A glutamate in a helical stretch of the target, a YheU family protein from Vibrio, lay against three CDR3 residues of the starting nanobody. Hydrophobic side chains and an acidic loop lay nearby.

Target sequence: MRIPHHLLSEETFESLVSQFVSEVEGSDLDPTLFSDRVQSAKDLIEKGEIIILFSEMEEAPFLLTKSQCIERFKRIPEYLS

Starting nanobody: QVQLQESGGGLVQAGGSLRLSCAGSGRFSSSYALAWFRQAPGKEREFVSSILWDLDYLVYRDSVKGRFTIARDNAANAVYLQMNSLKPEDTAVYYCAAKRLGSKEYYWGQGTQVTVSS

Computed backbone of the complex, before any changes:
């Protein structure tokens, strides 16, 4: 189930994006620039290139790229209406 | 299982350029991150740059930002590192690495030597 980021608390959204960023970079990078890398990922979420999904089973949000969505679901999920 | 092969290393004068290539033996999926690491003699291996296979999300170590550019060619199943304005401090063995997102394990190439003389 796809959700817009404003349905998440600021703390939850920040944590979710921070986890994604940590997955794709080396642990030895300068932590003072981590917030810039987090902002780059947030910009991709705003553009719809990274998709926020909600797992009813886990009762938690998670992120996939558009290509990962197509690979898993055979389409890009739409928002609930 | 992915095998990685680097090429393009060599000796270059300070201020020069090199382009490293990394080719994968198997096709990468949307869930891969591709990265370059380097290790100078007597130092620990350090992260240089990464890119997602399916998305233009790029990361650079600060000391190379603006000088190095990572790029991918999905059709060639390859990733590149364009290194401009090289400095003696960039001298190292450069390794291509790949990991599936969600995994802690990288697949590593053999490495290619880059030597920058002053």
């Amino acid at each position: 189930m796809r959700i817009p980021h404003h349905l998440l608390s600021e703390e939850t959204f920040e944590s979710l994006v921070s986890q994604f960023v940590s997955e794709v970079e080396g642990s030895d990078l300068d932590p003072t620039l981590f917030s810039d890398r987090v902002q780059s990922a947030k910009d991709l979420i705003e553009k719809g290139e990274i998709i926020i999904l909600f797992s009813e089973m886990e009762e938690a949000p998670f992120l996939l790229t558009k290509s990962q969505c197509i690979e898993r679901f055979k389409r890009i999920p739409e928002y609930l209406s | 299982q992915v095998q990685l092969q680097e090429s393009g290393g060599g000796l270059v004068q300070a201020g020069g350029s090199l382009r490293l290539s990394c080719a994968g033996s198997g096709r990468f999926s949307s869930s891969y991150a591709l990265a370059w690491f380097r290790q100078a003699p007597g130092k620990e291996r350090e992260f240089v740059s990464s890119i997602l296979w399916d998305l233009d999300y790029l990361v650079y170590r600060d000391s190379v930002k603006g000088r190095f550019t990572i790029a991918r060619d999905n059709a060639a199943n390859a990733v590149y590192l364009q290194m401009n304005s090289l400095k003696p401090e960039d001298t190292a063995v450069y390794y291509c690495a790949a990991k599936r997102l969600g995994s802690k394990e990288y697949y590593w190439g053999q490495g290619t030597q880059v030597t920058v003389s002053s």

Every structure and outcome here was computed, and none came from an assay. Numbering runs sequentially along each chain, without an antibody scheme. Each mutant was made from, and compared with, the reference, meaning the best design up to that point.

## Mutant 1

Predicted affinity improved after three replacements: S to M at position 50, V to S at position 59 and L to R at position 101. In CDR3, the leucine had simply rested against target E23. The arginine formed a salt bridge with it, packed against target F20 and V24, and hydrogen-bonded to Q68 and the L63 backbone. In CDR2, position 50 lost its hydrogen bond to the target's V24 backbone, and position 59 moved from target E25 to R37. The individual contributions could not be separated, and all three were carried forward.

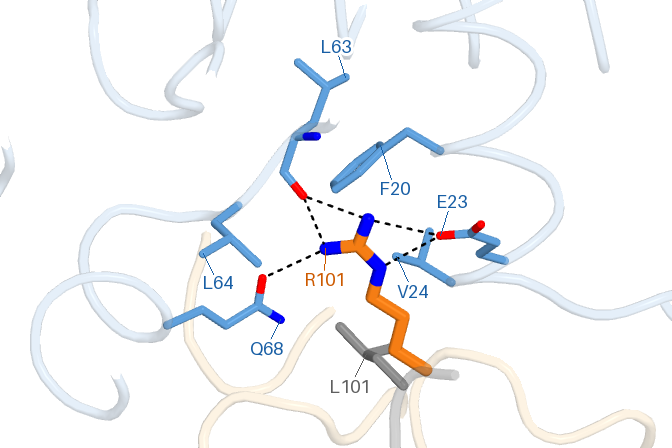
L to R at position 101 beside target F20, E23 and Q68, with the old side chain gray, the new one orange and target residues blue. Dashes in these pictures mark polar contacts in a single prediction; a bond that most other predictions lack is treated as absent in the text.

## Mutant 2

G to K at position 102 was affinity-neutral, or nearly so, in the model. The glycine's backbone hydrogen bond to target E23 disappeared, and the lysine only grazed that residue, so a nearby positive charge did not guarantee a salt bridge. The glycine stayed.

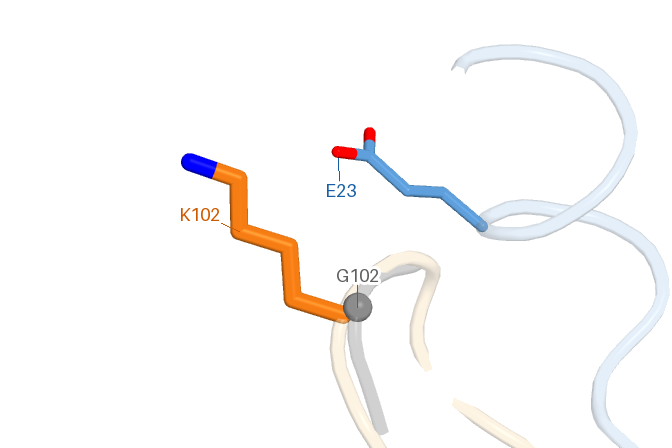
G to K at position 102, beside target E23.

## Mutant 3

The binder with Y to V at position 106 was predicted to underperform the reference badly. This CDR3 tyrosine had covered target D28 and L29 and hydrogen-bonded to the E25 backbone. With valine, no reliable complex emerged, perhaps because a short, branched side chain could not cover that loop.

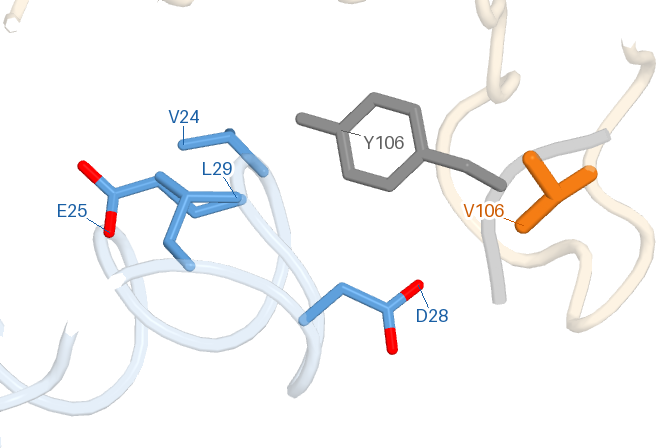
Y to V at position 106, laid onto the reference pose, with target E25, D28 and L29.

## Mutant 4

Computed affinity fell sharply after D to I at position 54, Y to G at position 57 and E to Y at position 105. The binder could no longer be placed with confidence. Its D54 had hydrogen-bonded to target T65, its Y57 had lain across target E25, R37, S40, A41 and L44, and its E105 had hardly made contact. Removing the broad ring was a plausible cause, though this mutant did not isolate it.

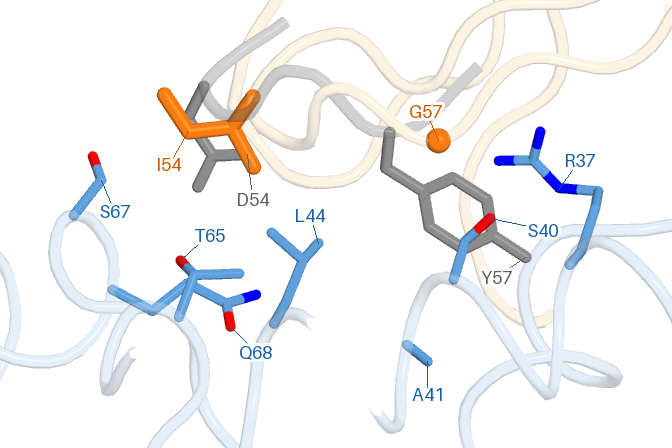
Y to G at position 57 and D to I at position 54, with target R37, L44 and T65.

## Mutant 5

K to Q at position 104 was predicted to be affinity-reducing. Both side chains only skimmed target S27, although binder F47 also lost contact with target L29. Direct contacts explained little; the lysine's charge may have suited the acidic surroundings from a distance.

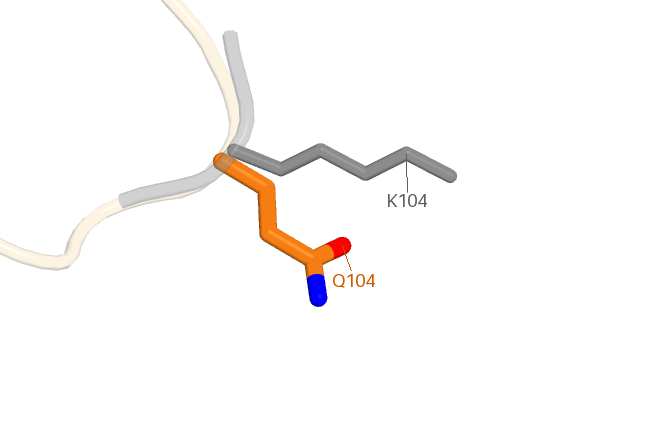
K to Q at position 104, with no target residue near enough to draw.

## Mutant 6

With R to Q at position 101, the binder fell behind the reference in predicted binding. Glutamine kept contact with target V24 and the hydrogen bond to Q68, but lost the E23 salt bridge, the F20 packing and the bond to L63. Polarity apparently made up only partly for arginine's charge and reach.

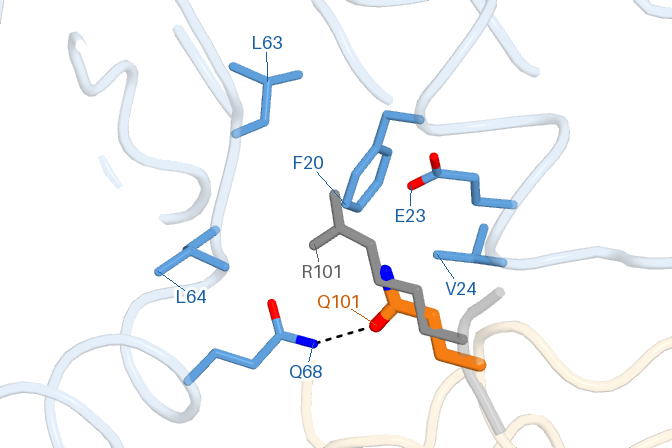
R to Q at position 101, with target F20, E23, L63 and Q68.

## Mutant 7

Modelled affinity dropped steeply after Y to N at position 106. Again there was no dependable pose. A small polar residue served no better than a small hydrophobic one, suggesting that the ring's coverage of target D28 and L29 mattered.

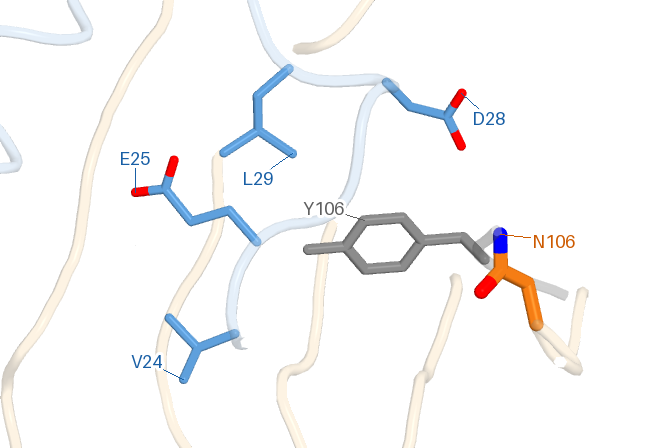
Y to N at position 106, superposed on the reference pose, with target D28 and L29.

## Mutant 8

D to G at position 56 was strongly affinity-reducing in the prediction. The aspartate had only brushed target L44, so its contacts did not explain why the complex became uncertain. Glycine may have loosened CDR2 next to binder Y57.

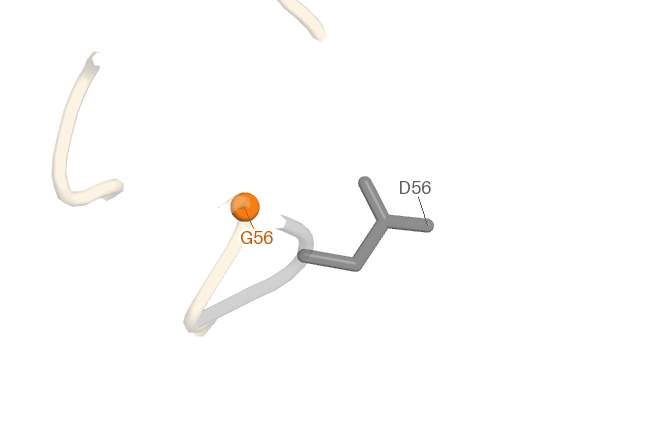
D to G at position 56, with no target residue within drawing range.

## Mutant 9

The binder with R to I at position 101 was computed to trail the reference by a wide margin. Isoleucine packed against target E23 and V24 but could make none of the arginine's polar bonds. It fared worse than glutamine, consistent with a site needing hydrogen-bond donors as well as packing.

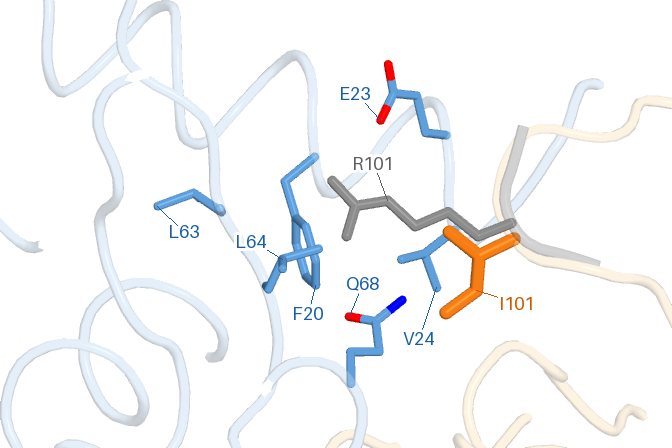
R to I at position 101, with target E23, V24, L63 and Q68.

## Mutant 10

Predicted affinity declined after K to N at position 99. The CDR3 lysine had hydrogen-bonded to the backbone of target E23 and V24 and lain along E25 and G26. Asparagine, probably too short, made only glancing contact, and binder Y57 also lost its hold on target E25.

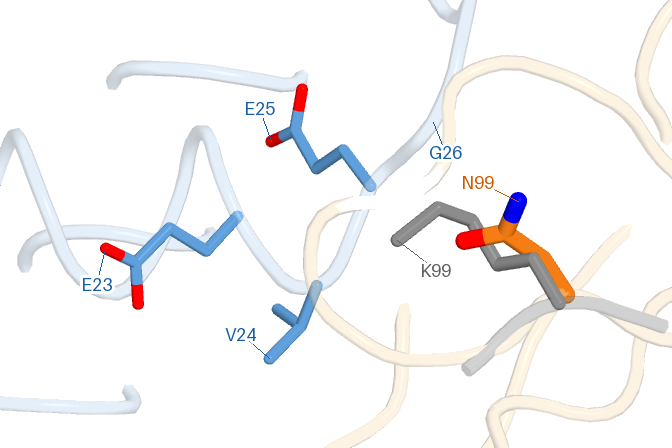
K to N at position 99, with target E23, V24, E25 and G26.

## Mutant 11

Together, M to L at position 50, Y to D at position 57 and K to Q at position 99 made a severely affinity-reducing change in the model. No credible arrangement was found. The methionine had contributed little contact, but the other replacements removed the ring over target A41 and L44 and the amine that bonded to the target's backbone. Either could have been costly.

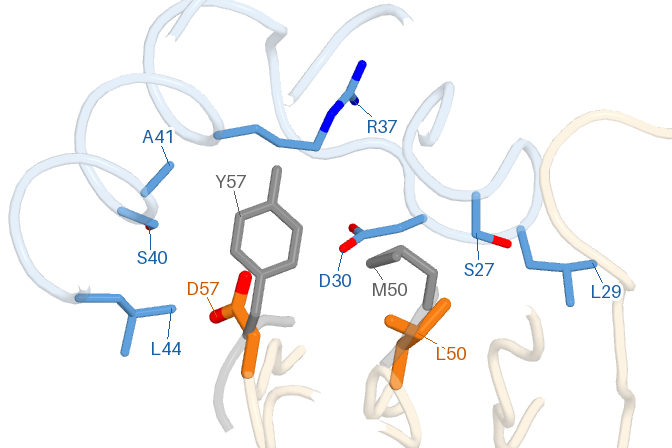
Y to D at position 57 and M to L at position 50, with target L29, R37 and L44.

## Mutant 12

The binder with Y to F at position 57 was predicted to outbind the reference. Phenylalanine gave up the hydrogen bond to target E25, kept the packing on R37, S40, A41 and L44, and added V24. This largely nonpolar patch seemed to prefer a ring without the hydroxyl. Binder K104 also gained a backbone hydrogen bond to target S27, and the mutant became the reference.

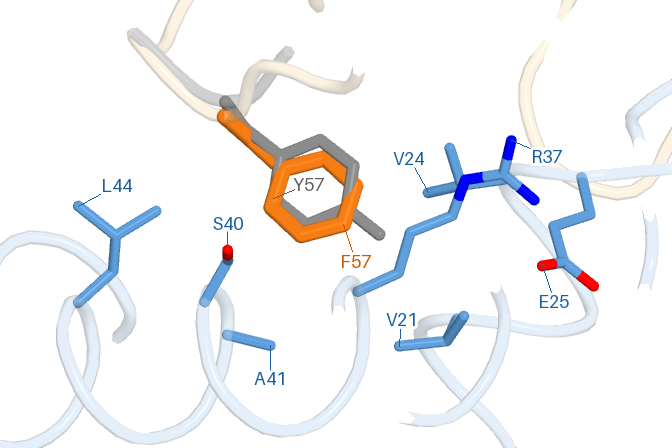
Y to F at position 57, with target V24, E25, R37, A41 and L44.

## Mutant 13

Computed affinity was reduced after D to G at position 54. The aspartate's hydrogen bond to target T65 gave way to a backbone bond to S67. Binder S30 gained bonds to target Q68, while binder K104 lost those to target S27. In this background the exchange was apparently unfavorable, and it was not kept.

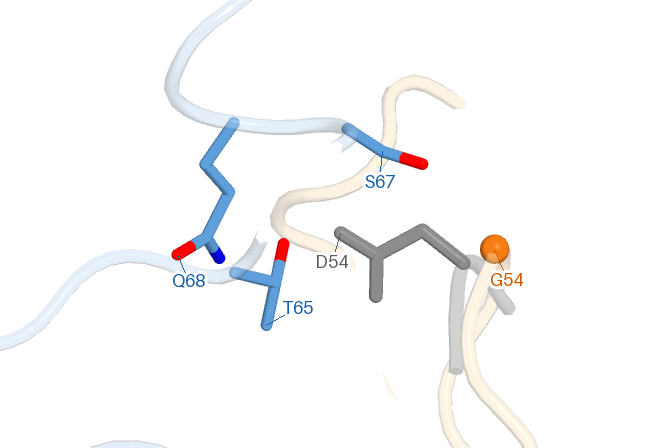
D to G at position 54, with target T65, S67 and Q68.

## Mutant 14

A to V at position 33, D to G at position 54 and Y to F at position 106 were jointly predicted to be affinity-enhancing. In CDR1, valine packed against target V24, which alanine had scarcely reached. Phenylalanine preserved the packing on target D28 and L29 and a backbone hydrogen bond to D28. Glycine again bonded to target S67, this time without binder K104 losing its bonds. Since glycine alone had hurt, one or both partners presumably offset it or changed its effect. All three entered the reference.

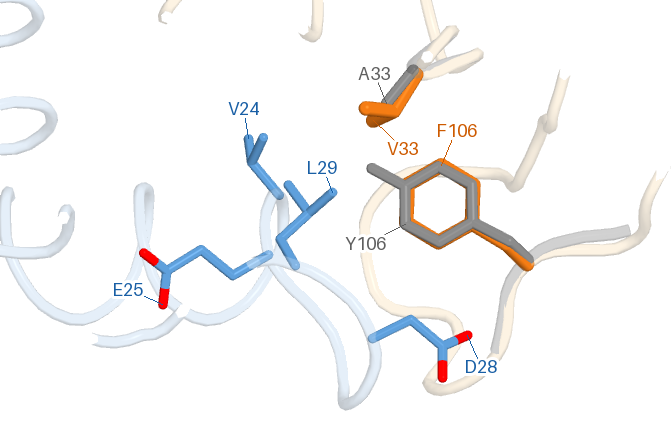
Y to F at position 106 and A to V at position 33, with target V24, D28 and L29.

## Mutant 15

With R to D at position 101, the binder was predicted to bind far more weakly than the reference. Aspartate held no lasting contact with the target, and neighboring binder G102 lost its backbone bond to target E23. A short acid was probably repelled by the glutamate that arginine had paired with.

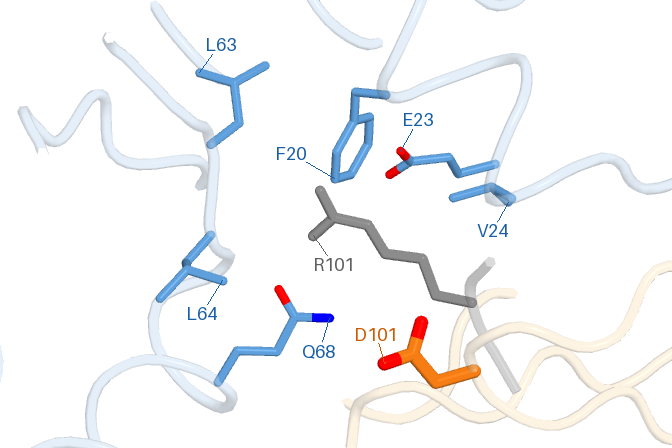
R to D at position 101, with target F20, E23 and Q68.

## Mutant 16

Modelled affinity rose after L to S at position 55, and the replacement was kept. Serine retained contact with target T65 but gave up L44, E49 and I50. Meanwhile, binder M50 gained packing on target V24, and binder L52 on target F20. The smaller residue may have let CDR2 settle differently, even though binder D56 now approached the like charge of target E49.

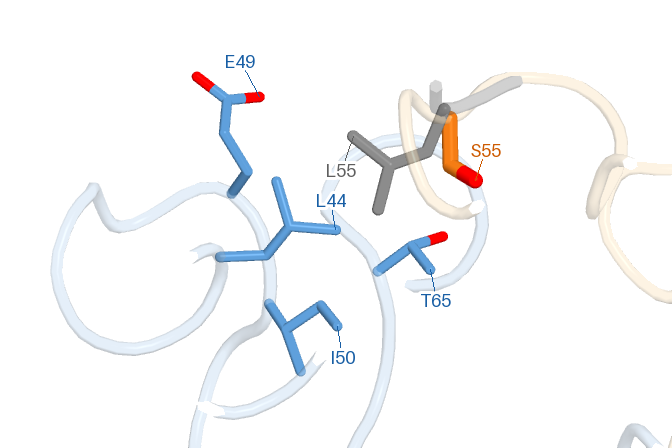
L to S at position 55, with target L44, E49, I50 and T65.

## What the predictions favored

That last mutant was the best overall, with a confidently modelled interface and predicted binding far better than at the start.

Final nanobody: QVQLQESGGGLVQAGGSLRLSCAGSGRFSSSYVLAWFRQAPGKEREFVSMILWGSDFLSYRDSVKGRFTIARDNAANAVYLQMNSLKPEDTAVYYCAAKRRGSKEFYWGQGTQVTVSS

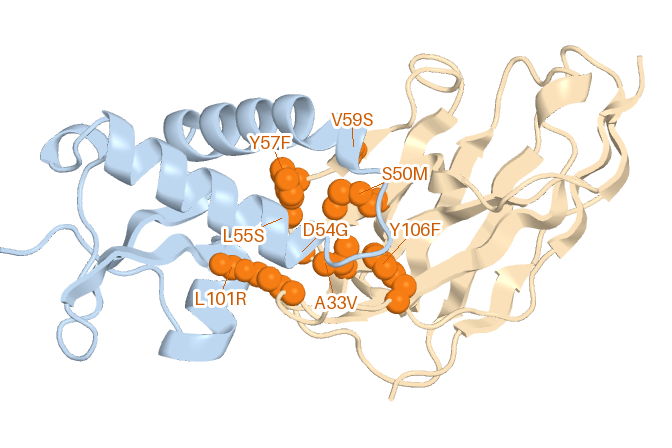
The final complex, with the target pale blue, the binder pale orange and side chains differing from the start as orange spheres.

The predictions favored long, basic side chains in CDR3: arginine at binder position 101 to pair with target E23 and reach L63 and Q68, and lysine at 99 to bond to the target's backbone. They also favored two aromatic rings, at binder position 57 over target V24, A41 and L44, and at 106 over target D28 and L29. Phenylalanine surpassed tyrosine at 57 and was tolerated at 106. Binder V33 and M50 added packing on target V24, though neither was tested alone.

The replacements to avoid were those that removed either ring, or put shorter, uncharged or acidic residues at binder positions 99 and 101. Binder D56 and K104 were worth keeping despite sparse side-chain contact. Serine was preferred over leucine at position 55, while glycine at 54 was favored only in combination.